Minibinder design against RuvC from Gemmiger

The target was RuvC from Gemmiger, an endonuclease that cuts crossover junctions in DNA. The site combined an exposed strand and turn with a neighbouring pair of helices and their loops.

Target sequence: MRVLGIDPGYAIVGWGVVEYISNRFAPIGYGAVITEKDTPFEQRLVEIYESVFDICKRYQPEALSIEKLYYQHNQTTVIGVAEARGVILLAAAQCGVPIYEYTPMQVKQAITGYGKAVKKQIQEMTRIMLHLESVPKPDDTADALGMAIAHCHCSRSRLMGTPVS

The starting binder, 85 residues long: ENVYKIKNSDDVKKVIDKELSEIPLLPHTNLFLRFQYKGGKKEAKKIIKEISEYLKKKYDLDAQIGLIYKGDNLINIVISLKLKQ

Modelled complex:
Amino acid sequence: MRVLGIDPGYAIVGWGVVEYISNRFAPIGYGAVITEKDTPFEQRLVEIYESVFDICKRYQPEALSIEKLYYQHNQTTVIGVAEARGVILLAAAQCGVPIYEYTPMQVKQAITGYGKAVKKQIQEMTRIMLHLESVPKPDDTADALGMAIAHCHCSRSRLMGTPVS
Amino acid sequence: ENVYKIKNSDDVKKVIDKELSEIPLLPHTNLFLRFQYKGGKKEAKKIIKEISEYLKKKYDLDAQIGLIYKGDNLINIVISLKLKQ
């Protein structure tokens, strides 16, 4: 299966495409969409939309994997991330890509086998699972690859994520 | 994914040999295996050393190995194998 993982934001959007079959991984492509703070916010959303749309068209993933959004702290920051997340979901939906969301615990369990794993452990395990020489930078890219792996492991198990739609 | 419960390095060797005999590695893919070991850190590191030596002797592969300490004497041993360039 081919899965697009997303680490949402509006300054930096991490993305990673992974192919997985029978204990075999291939990192197909990964990177970050970086928008400039001096760009009007609505134009930053256009850049995110167009980038995610192009990624979906280029790689034709069968699923998009994204972390579940929480309503806790920094309401201003959360609102901006939620707006960027909405644009990402729109781009994927228009490309016909099913969207799945995972909790932080589901991701930790799927990647490390340990629900209390710390971020550095998750990133190092992502590196090993994809057989990379180093943890990708920026951290958002590594986190997005982790989201893709989480879906690869959960989609055929009892830990399957929740469909957004 | 399957997490293989193991007692020693021989259990790991059997799984590696089986997986590689069933589906050959391709240049752009890896084989990723996860094992659960019930025991201490020193014993797990000995298992890793034995597996590293076994892989070097039997296969010409690039190997990455990691440990996750889960507490309560549970350790995950993870192995990623890929063709050398």
């Amino acid at each position: 299966m081919r899965v697009l993982g997303i680490d949402p934001g509006y300054a930096i959007v991490g993305w990673g495409v992974v192919e997985y079959i029978s204990n075999r991984f291939a990192p197909i492509g990964y990177g970050a969409v970086i928008t400039e703070k001096d760009t009007p916010f609505e134009q930053r959303l256009v850049e995110i939309y167009e980038s995610v749309f192009d990624i979906c068209k280029r790689y034709q993933p069968e699923a998009l994997s994204i972390e579940k959004l929480y309503y806790q702290h920094n309401q201003t920051t959360v609102i901006g991330v939620a707006e960027a997340r909405g644009v990402i979901l729109l781009a994927a939906a228009q490309c016909g890509v099913p969207i799945y969301e995972y909790t932080p615990m589901q991701v930790k369990q799927a990647i490390t086998g340990y629900g209390k794993a710390v971020k550095k452990q998750i990133q190092e395990m992502t590196r090993i699972m994809l057989h990379l020489e180093s943890v990708p930078k920026p951290d958002d890219t590594a986190d997005a690859l982790g989201m893709a792996i989480a879906h690869c492991h959960c989609s055929r198990s009892r830990l399957m994520g929740t469909p957004v739609s | 994914e399957n997490v293989y419960k193991i007692k020693n390095s021989d259990d790991v060797k059997k799984v590696i040999d089986k997986e590689l005999s069933e589906i050959p590695l391709l240049p752009h893919t890896n084989l990723f295996l996860r094992f659960q070991y019930k025991g201490g850190k020193k014993e797990a590191k000995k298992i890793i050393k034995e597996i590293s030596e076994y892989l070097k002797k039997k296969y010409d592969l690039d190997a990455q190995i990691g440990l996750i300490y889960k507490g309560d004497n549970l350790i995950n041993i993870v192995i990623s194998l890929k063709l050398k360039q």

The binder's first strand paired with the backbone of target Asn23 and Phe25, and its sheet covered target Met125, Ile128, Met129 and His131. All structures and outcomes were computed, and nothing was measured in a lab. Each mutant was made from the best design so far and compared with it.

The first replacement, Gln64→Asn, shortened a side chain on the binder's second strand that touched target His131 and hydrogen-bonded to Arg127 and the Leu132 backbone. The mutant was expected to fall far short of the starting design in binding. No reliable complex emerged, perhaps because the shorter amide could not reach those partners.

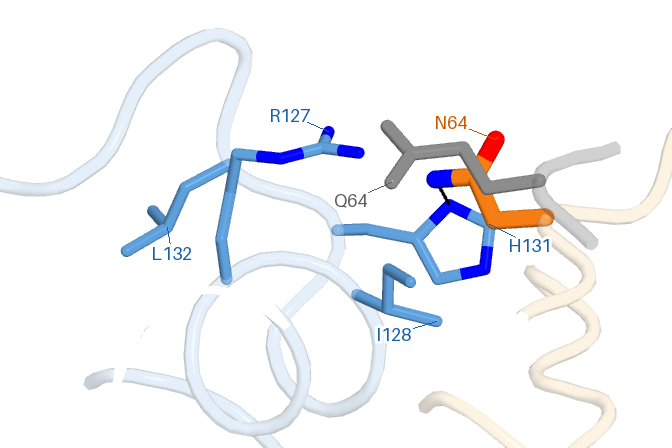
Gln64→Asn near target Arg127, His131 and Leu132, with the old side chain gray, the new one orange and target residues blue. Here and below, any dashes link polar atoms that lie close in one sampled model; only those that persist from model to model count as bonds in the text.

Glu19→Tyr changed a residue in the binder's first helix that formed a salt bridge with target Arg24. Predicted affinity trailed the starting design's by a wide margin. The mutant could not be placed with confidence, plausibly because an uncharged ring cannot replace that charge pairing.

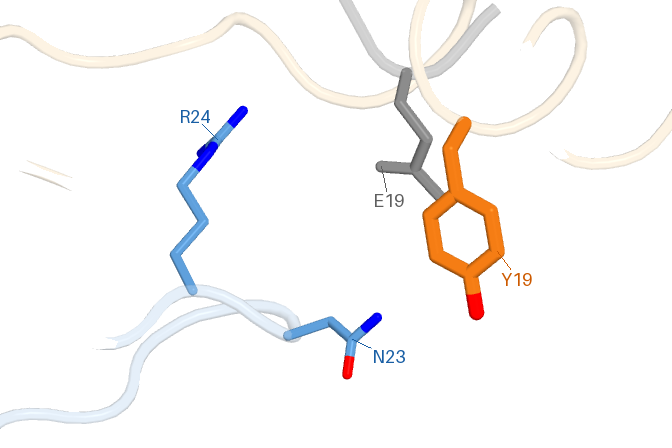
Glu19→Tyr beside target Asn23 and Arg24.

Ile68→Leu and Lys70→Arg came together on the second strand, where Ile68 rested on target Thr112 and Met125 and Lys70 hydrogen-bonded to the Gly113 backbone. They produced much tighter modelled binding, and both were carried forward. Leu68 additionally reached target Tyr114 and Gln121, while Arg70 gave up the hydrogen bond and lay against Tyr114. Covering that ring may have helped, though neither replacement was tested alone.

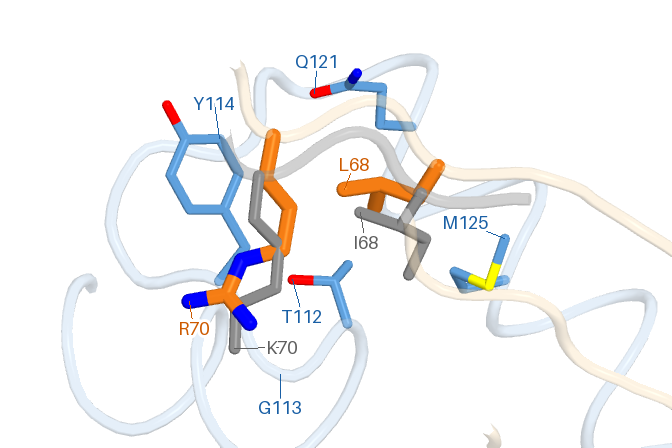
Ile68→Leu and Lys70→Arg among target Thr112, Gly113, Tyr114, Gln121 and Met125.

Asn2→Ile altered a loop residue that grazed target Asn23. It came with Asn30→Gly on the first strand, where the asparagine touched target His131 and bonded to the Phe25 and Met129 backbones. The prediction was a large loss in affinity. Ile2 remained peripheral, and Gly30 kept the strand pairing, but it and binder Asp62 stopped packing against His131. Glycine's flexibility may have loosened the sheet edge.

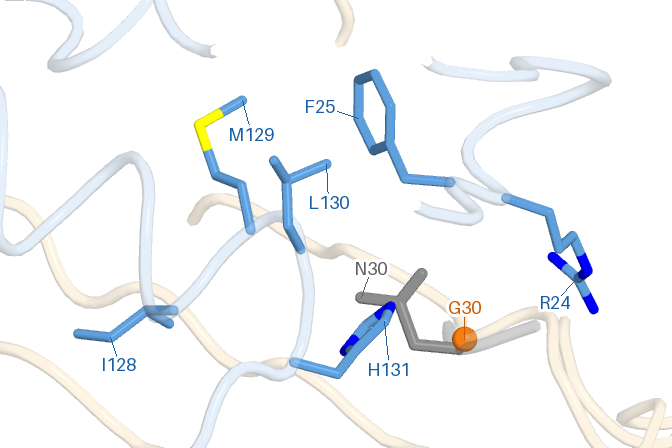
Asn30→Gly near target Phe25, Met129 and His131.

Leu68→Thr and Asn76→His changed the leucine lying across target Thr112, Tyr114, Gln121 and Met125, and a third-strand hydrogen bond donor to the Thr112 backbone. This mutant and the best design so far were predicted to bind about equally, and neither replacement was kept. Both new residues made only glancing contact, while binder Glu19 gained bonds to target Asn23 and Arg24, which may have compensated.

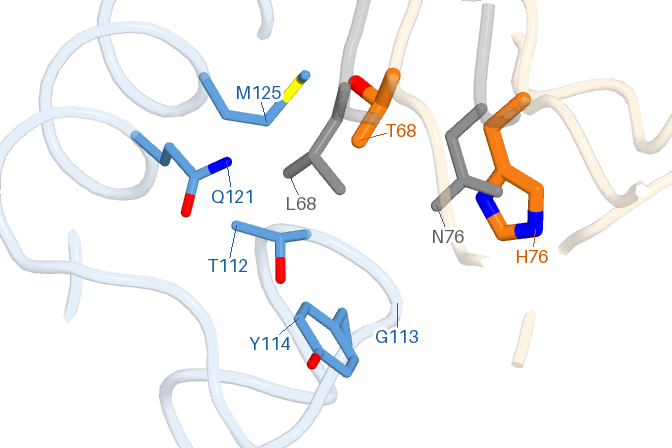
Leu68→Thr and Asn76→His facing target Thr112, Gly113, Tyr114 and Met125.

Phe32→His was paired with Asp62→Thr. Phe32, on the first strand, lay against target Phe25 and Met129, while Asp62, on the second, bonded to His131 close to the like-charged Glu133. The mutant was expected to roughly equal the best design so far, and was set aside. His32 retained the ring packing and added a hydrogen bond to target His153, and Thr62 still bonded to His131. Binder Arg34 lost its bonds to the target backbone, possibly cancelling any gain.

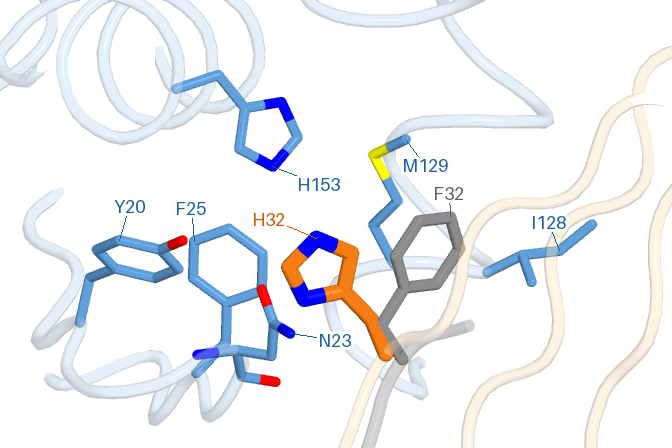
Phe32→His among target Tyr20, Asn23, Phe25, Met129 and His153.

Glu1→Gln and Tyr69→Arg involved marginal contacts, the binder's first residue with target His153 and Arg156, and second-strand Tyr69 with target Gln121. The computed affinity trailed that of the best design so far. Gln1 bonded to target His153 and Arg69 stayed marginal, but binder Leu68 came off target Tyr114. Either that shift or the more positive charge may have mattered.

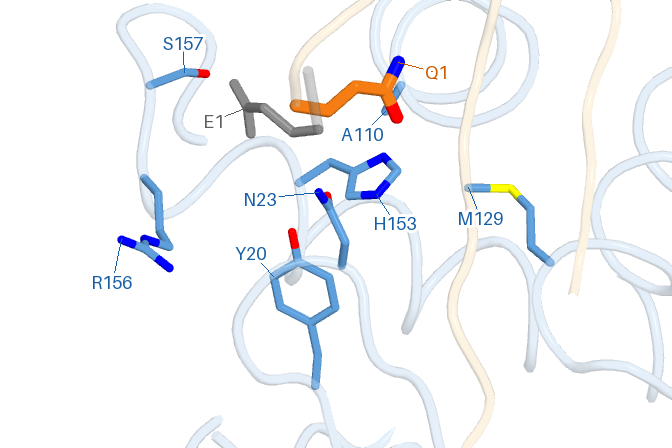
Glu1→Gln near target His153 and Arg156.

Glu1→Gly removed the same side chain near target His153 and Arg156 on its own. It produced weaker predicted binding. Gly1 only brushed His153, and binder Arg34 moved from target Ile111 and Thr112 to the Ala110 backbone. The slight contacts at position 1 did not explain the loss.

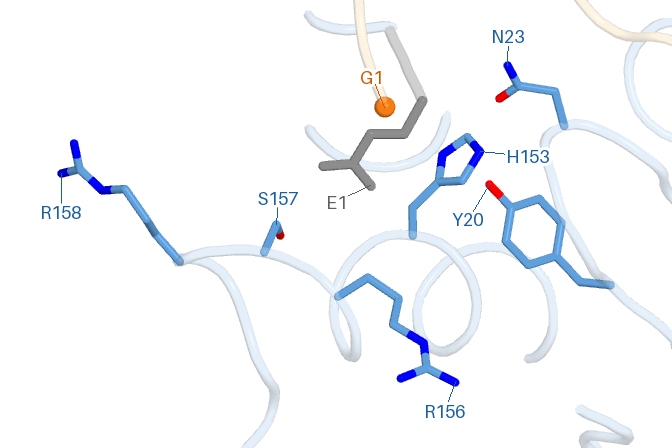
Glu1→Gly near target His153 and Arg156.

Gln64→Arg and Leu68→Ala altered both the glutamine spanning target Arg127, His131 and Leu132 and the leucine between target Thr112 and Met125. The forecast was a steep drop in affinity, with no dependable binding arrangement. A positive charge beside Arg127 and reduced packing at position 68 were both possible causes.

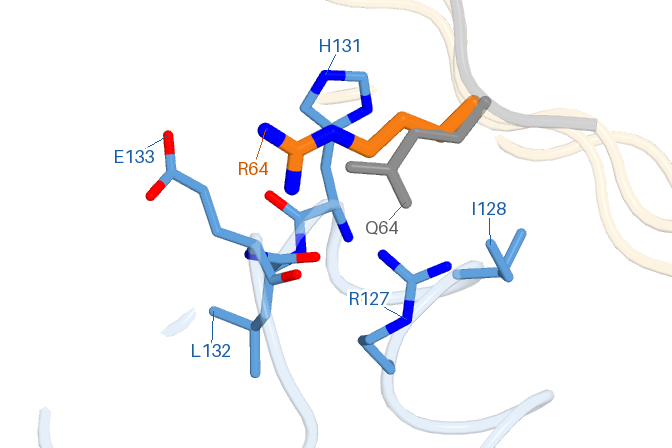
Gln64→Arg near target Arg127, His131 and Leu132.

Asn30→Ala removed the amide that bonded to the backbones of target Phe25 and Met129. Against the best design so far, this mutant was predicted to bind tighter, and the replacement was kept. Ala30 preserved the strand pairing with Phe25 and the contact with His131, while binder Phe32 settled onto target Met125 and Glu19 regained its salt bridge. A methyl group apparently filled the space without needing polar partners.

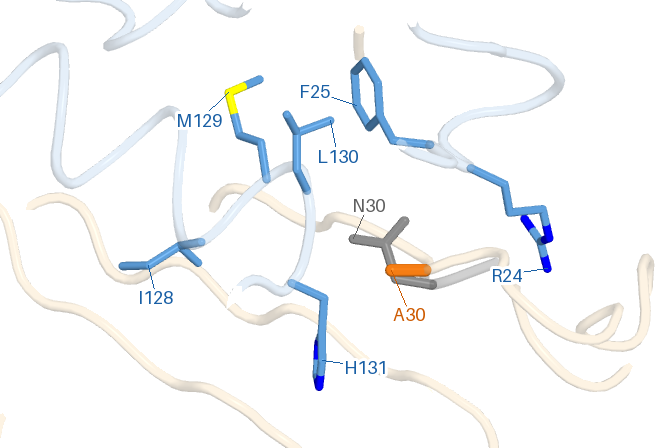
Asn30→Ala near target Phe25, Met129 and His131.

Leu81→Ser changed a third-strand residue that scarcely met target His131. The mutant was expected to fall far short of the best design so far, and it found no convincing position on the target. Because its neighbours Ser80 and Lys82 faced the target, Leu81 probably pointed into the binder's core, where a small polar group could weaken the fold.

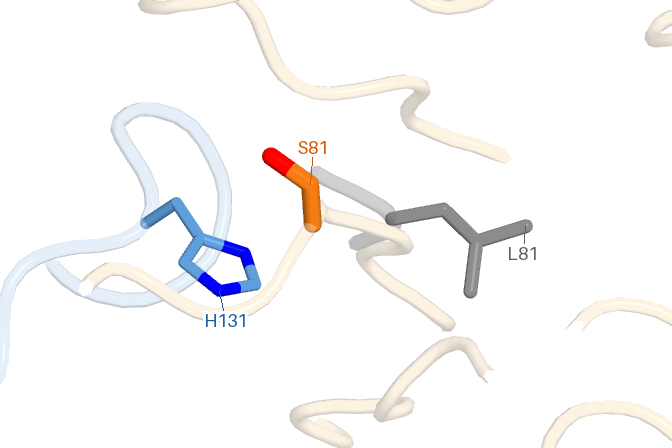
Leu81→Ser near target His131, with the mutant laid onto the earlier design's pose.

Ala30→Gly took away the methyl group resting on target His131. Predicted affinity dropped far below that of the best design so far, and the complex was no longer well defined. This agreed with the earlier glycine mutant, suggesting that the position needed a side chain to steady the strand and meet His131.

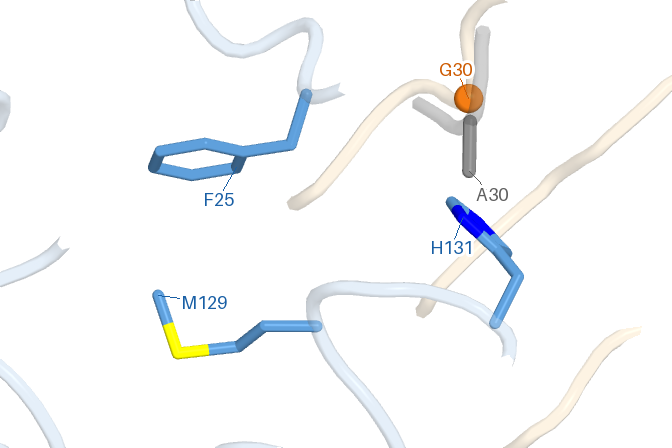
Ala30→Gly near target Phe25, Met129 and His131.

Lys82→Arg changed a third-strand residue lying against target His131. It produced much weaker modelled binding. Arg82 kept that contact and even added a hydrogen bond to the His131 backbone, so the contacts did not account for the result.

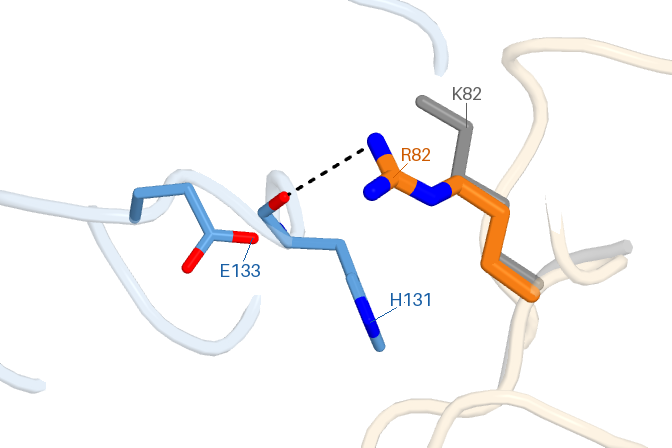
Lys82→Arg beside target His131 and Glu133.

Gln64→Arg, at the contact with target Arg127, His131 and Leu132, was next combined with Val78→Leu, where the third strand covered target Met125 and Ile128. The prediction was a large loss in affinity. Arg64 still bonded to His131 and Leu132 but put its charge beside Arg127, and Leu78 lost contact with Ile128. Repulsion and a poorer hydrophobic fit could each have contributed.

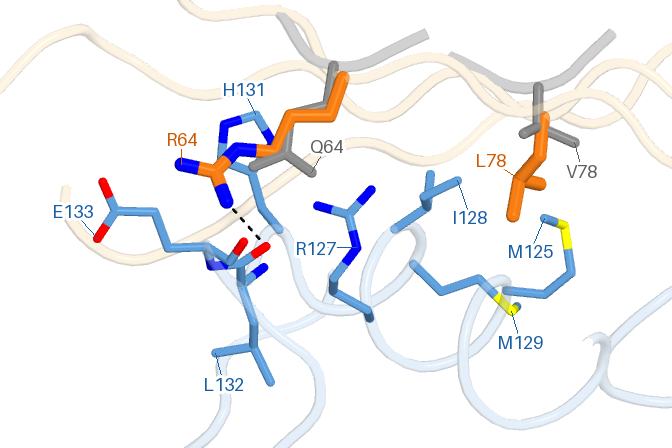
Gln64→Arg and Val78→Leu facing target Met125, Arg127, Ile128, His131 and Leu132.

Arg34→Ser removed a long first-strand side chain that bonded to the backbones of target Ile111 and Thr112, and Leu81→Asn changed the residue skimming target His131. Compared with the best design so far, the mutant was predicted to bind far more weakly, with no trustworthy placement. Serine probably lacked the reach, but a polar residue at 81 had already been damaging alone, so the role of Arg34 stayed unresolved.

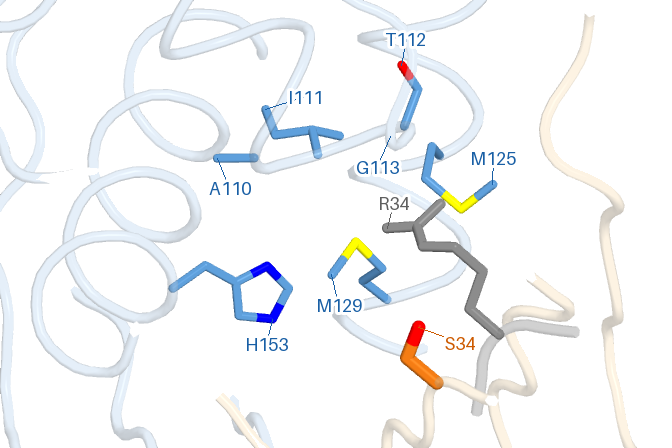
Arg34→Ser near target Ala110, Ile111, Thr112 and Gly113.

Val3→Thr and Thr29→Gln changed loop residues. Val3 had no lasting target contact, and Thr29 only skirted target Arg24, Phe25 and Ala26. The mutant was expected to surpass the best design so far, and both replacements were carried forward. Thr3 stayed clear of the target, while Gln29 and binder Leu25 now lay against Arg24. Enclosing that arginine was a likely benefit, although the two replacements were not separated.

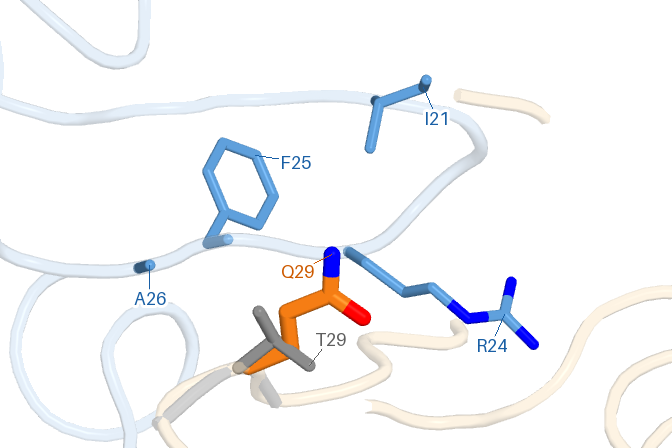
Thr29→Gln near target Arg24, Phe25 and Ala26.

Glu19→Leu and Leu20→Tyr altered the first helix, where Glu19 bonded to target Asn23 and Arg24 and Leu20 grazed Arg24. Computed affinity trailed that of the best design so far. Neither new residue held a target contact, and binder Ile23 lost its backbone bond to Arg24. As with Tyr19, the missing negative charge was a plausible cause.

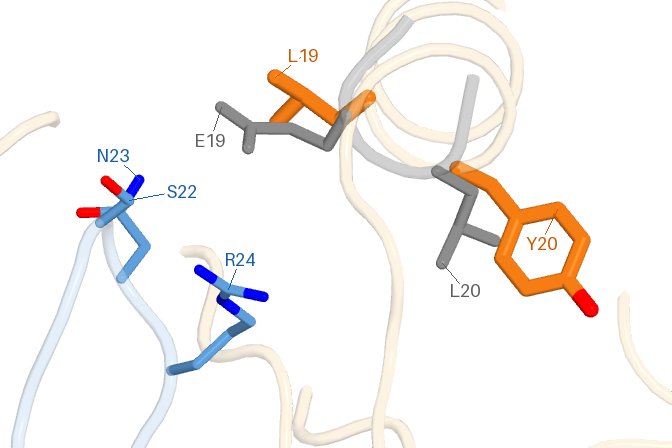
Glu19→Leu and Leu20→Tyr near target Ser22, Asn23 and Arg24.

Glu1→Asp changed a residue by then without steady target contact, and Leu25→Tyr changed a loop residue resting on target Arg24. Together they produced weaker predicted binding. Asp1 stayed detached and Tyr25 still touched Arg24, but binder Glu19 lost its bonds to target Asn23 and Arg24. The bulkier ring may have disturbed that network, though an effect of Asp1 could not be excluded.

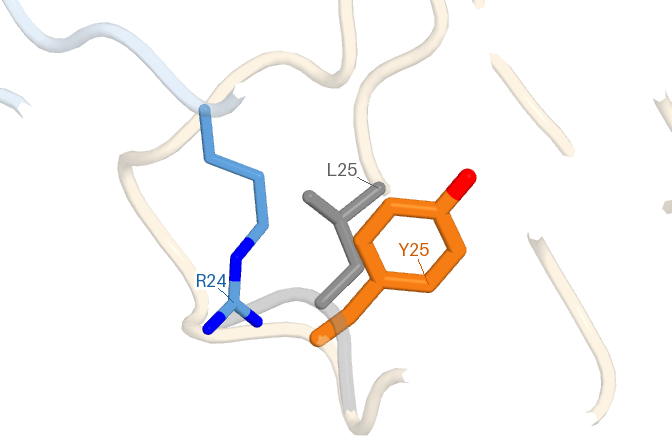
Leu25→Tyr beside target Arg24.

The best design overall carried Val3→Thr, Thr29→Gln, Asn30→Ala, Ile68→Leu and Lys70→Arg. Its interface was modelled with confidence, and it was predicted to bind far better than the starting design.

Final sequence: ENTYKIKNSDDVKKVIDKELSEIPLLPHQALFLRFQYKGGKKEAKKIIKEISEYLKKKYDLDAQIGLLYRGDNLINIVISLKLKQ

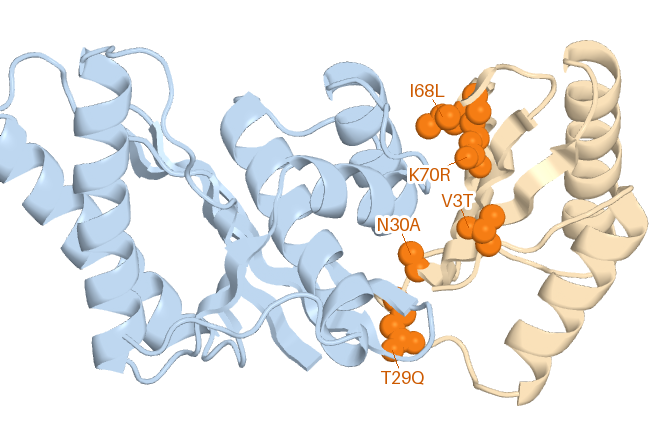
The final complex, with the target pale blue, the binder pale orange and side chains that differ from the start as orange spheres.

The predictions favored a binder strand paired with target Asn23 and Phe25, carrying a small side chain such as alanine at 30 and a ring at 32. Around target Arg24 they favored glutamate at binder position 19, with Leu25 and Gln29 alongside. The patch around target Arg127 and His131 was best served by the neutral, full-length amide of Gln64 and by Lys82. Binder Val78 suited target Met125 and Ile128, and the Leu68 and Arg70 pair suited the surface around target Tyr114, although threonine at 68 was tolerated in one combination.

The predictions argued against glycine at binder position 30, uncharged residues at 19, asparagine or arginine at 64, and arginine at 82. They also favored retaining Leu81 and Glu1, even though neither made much contact with the target in the best design.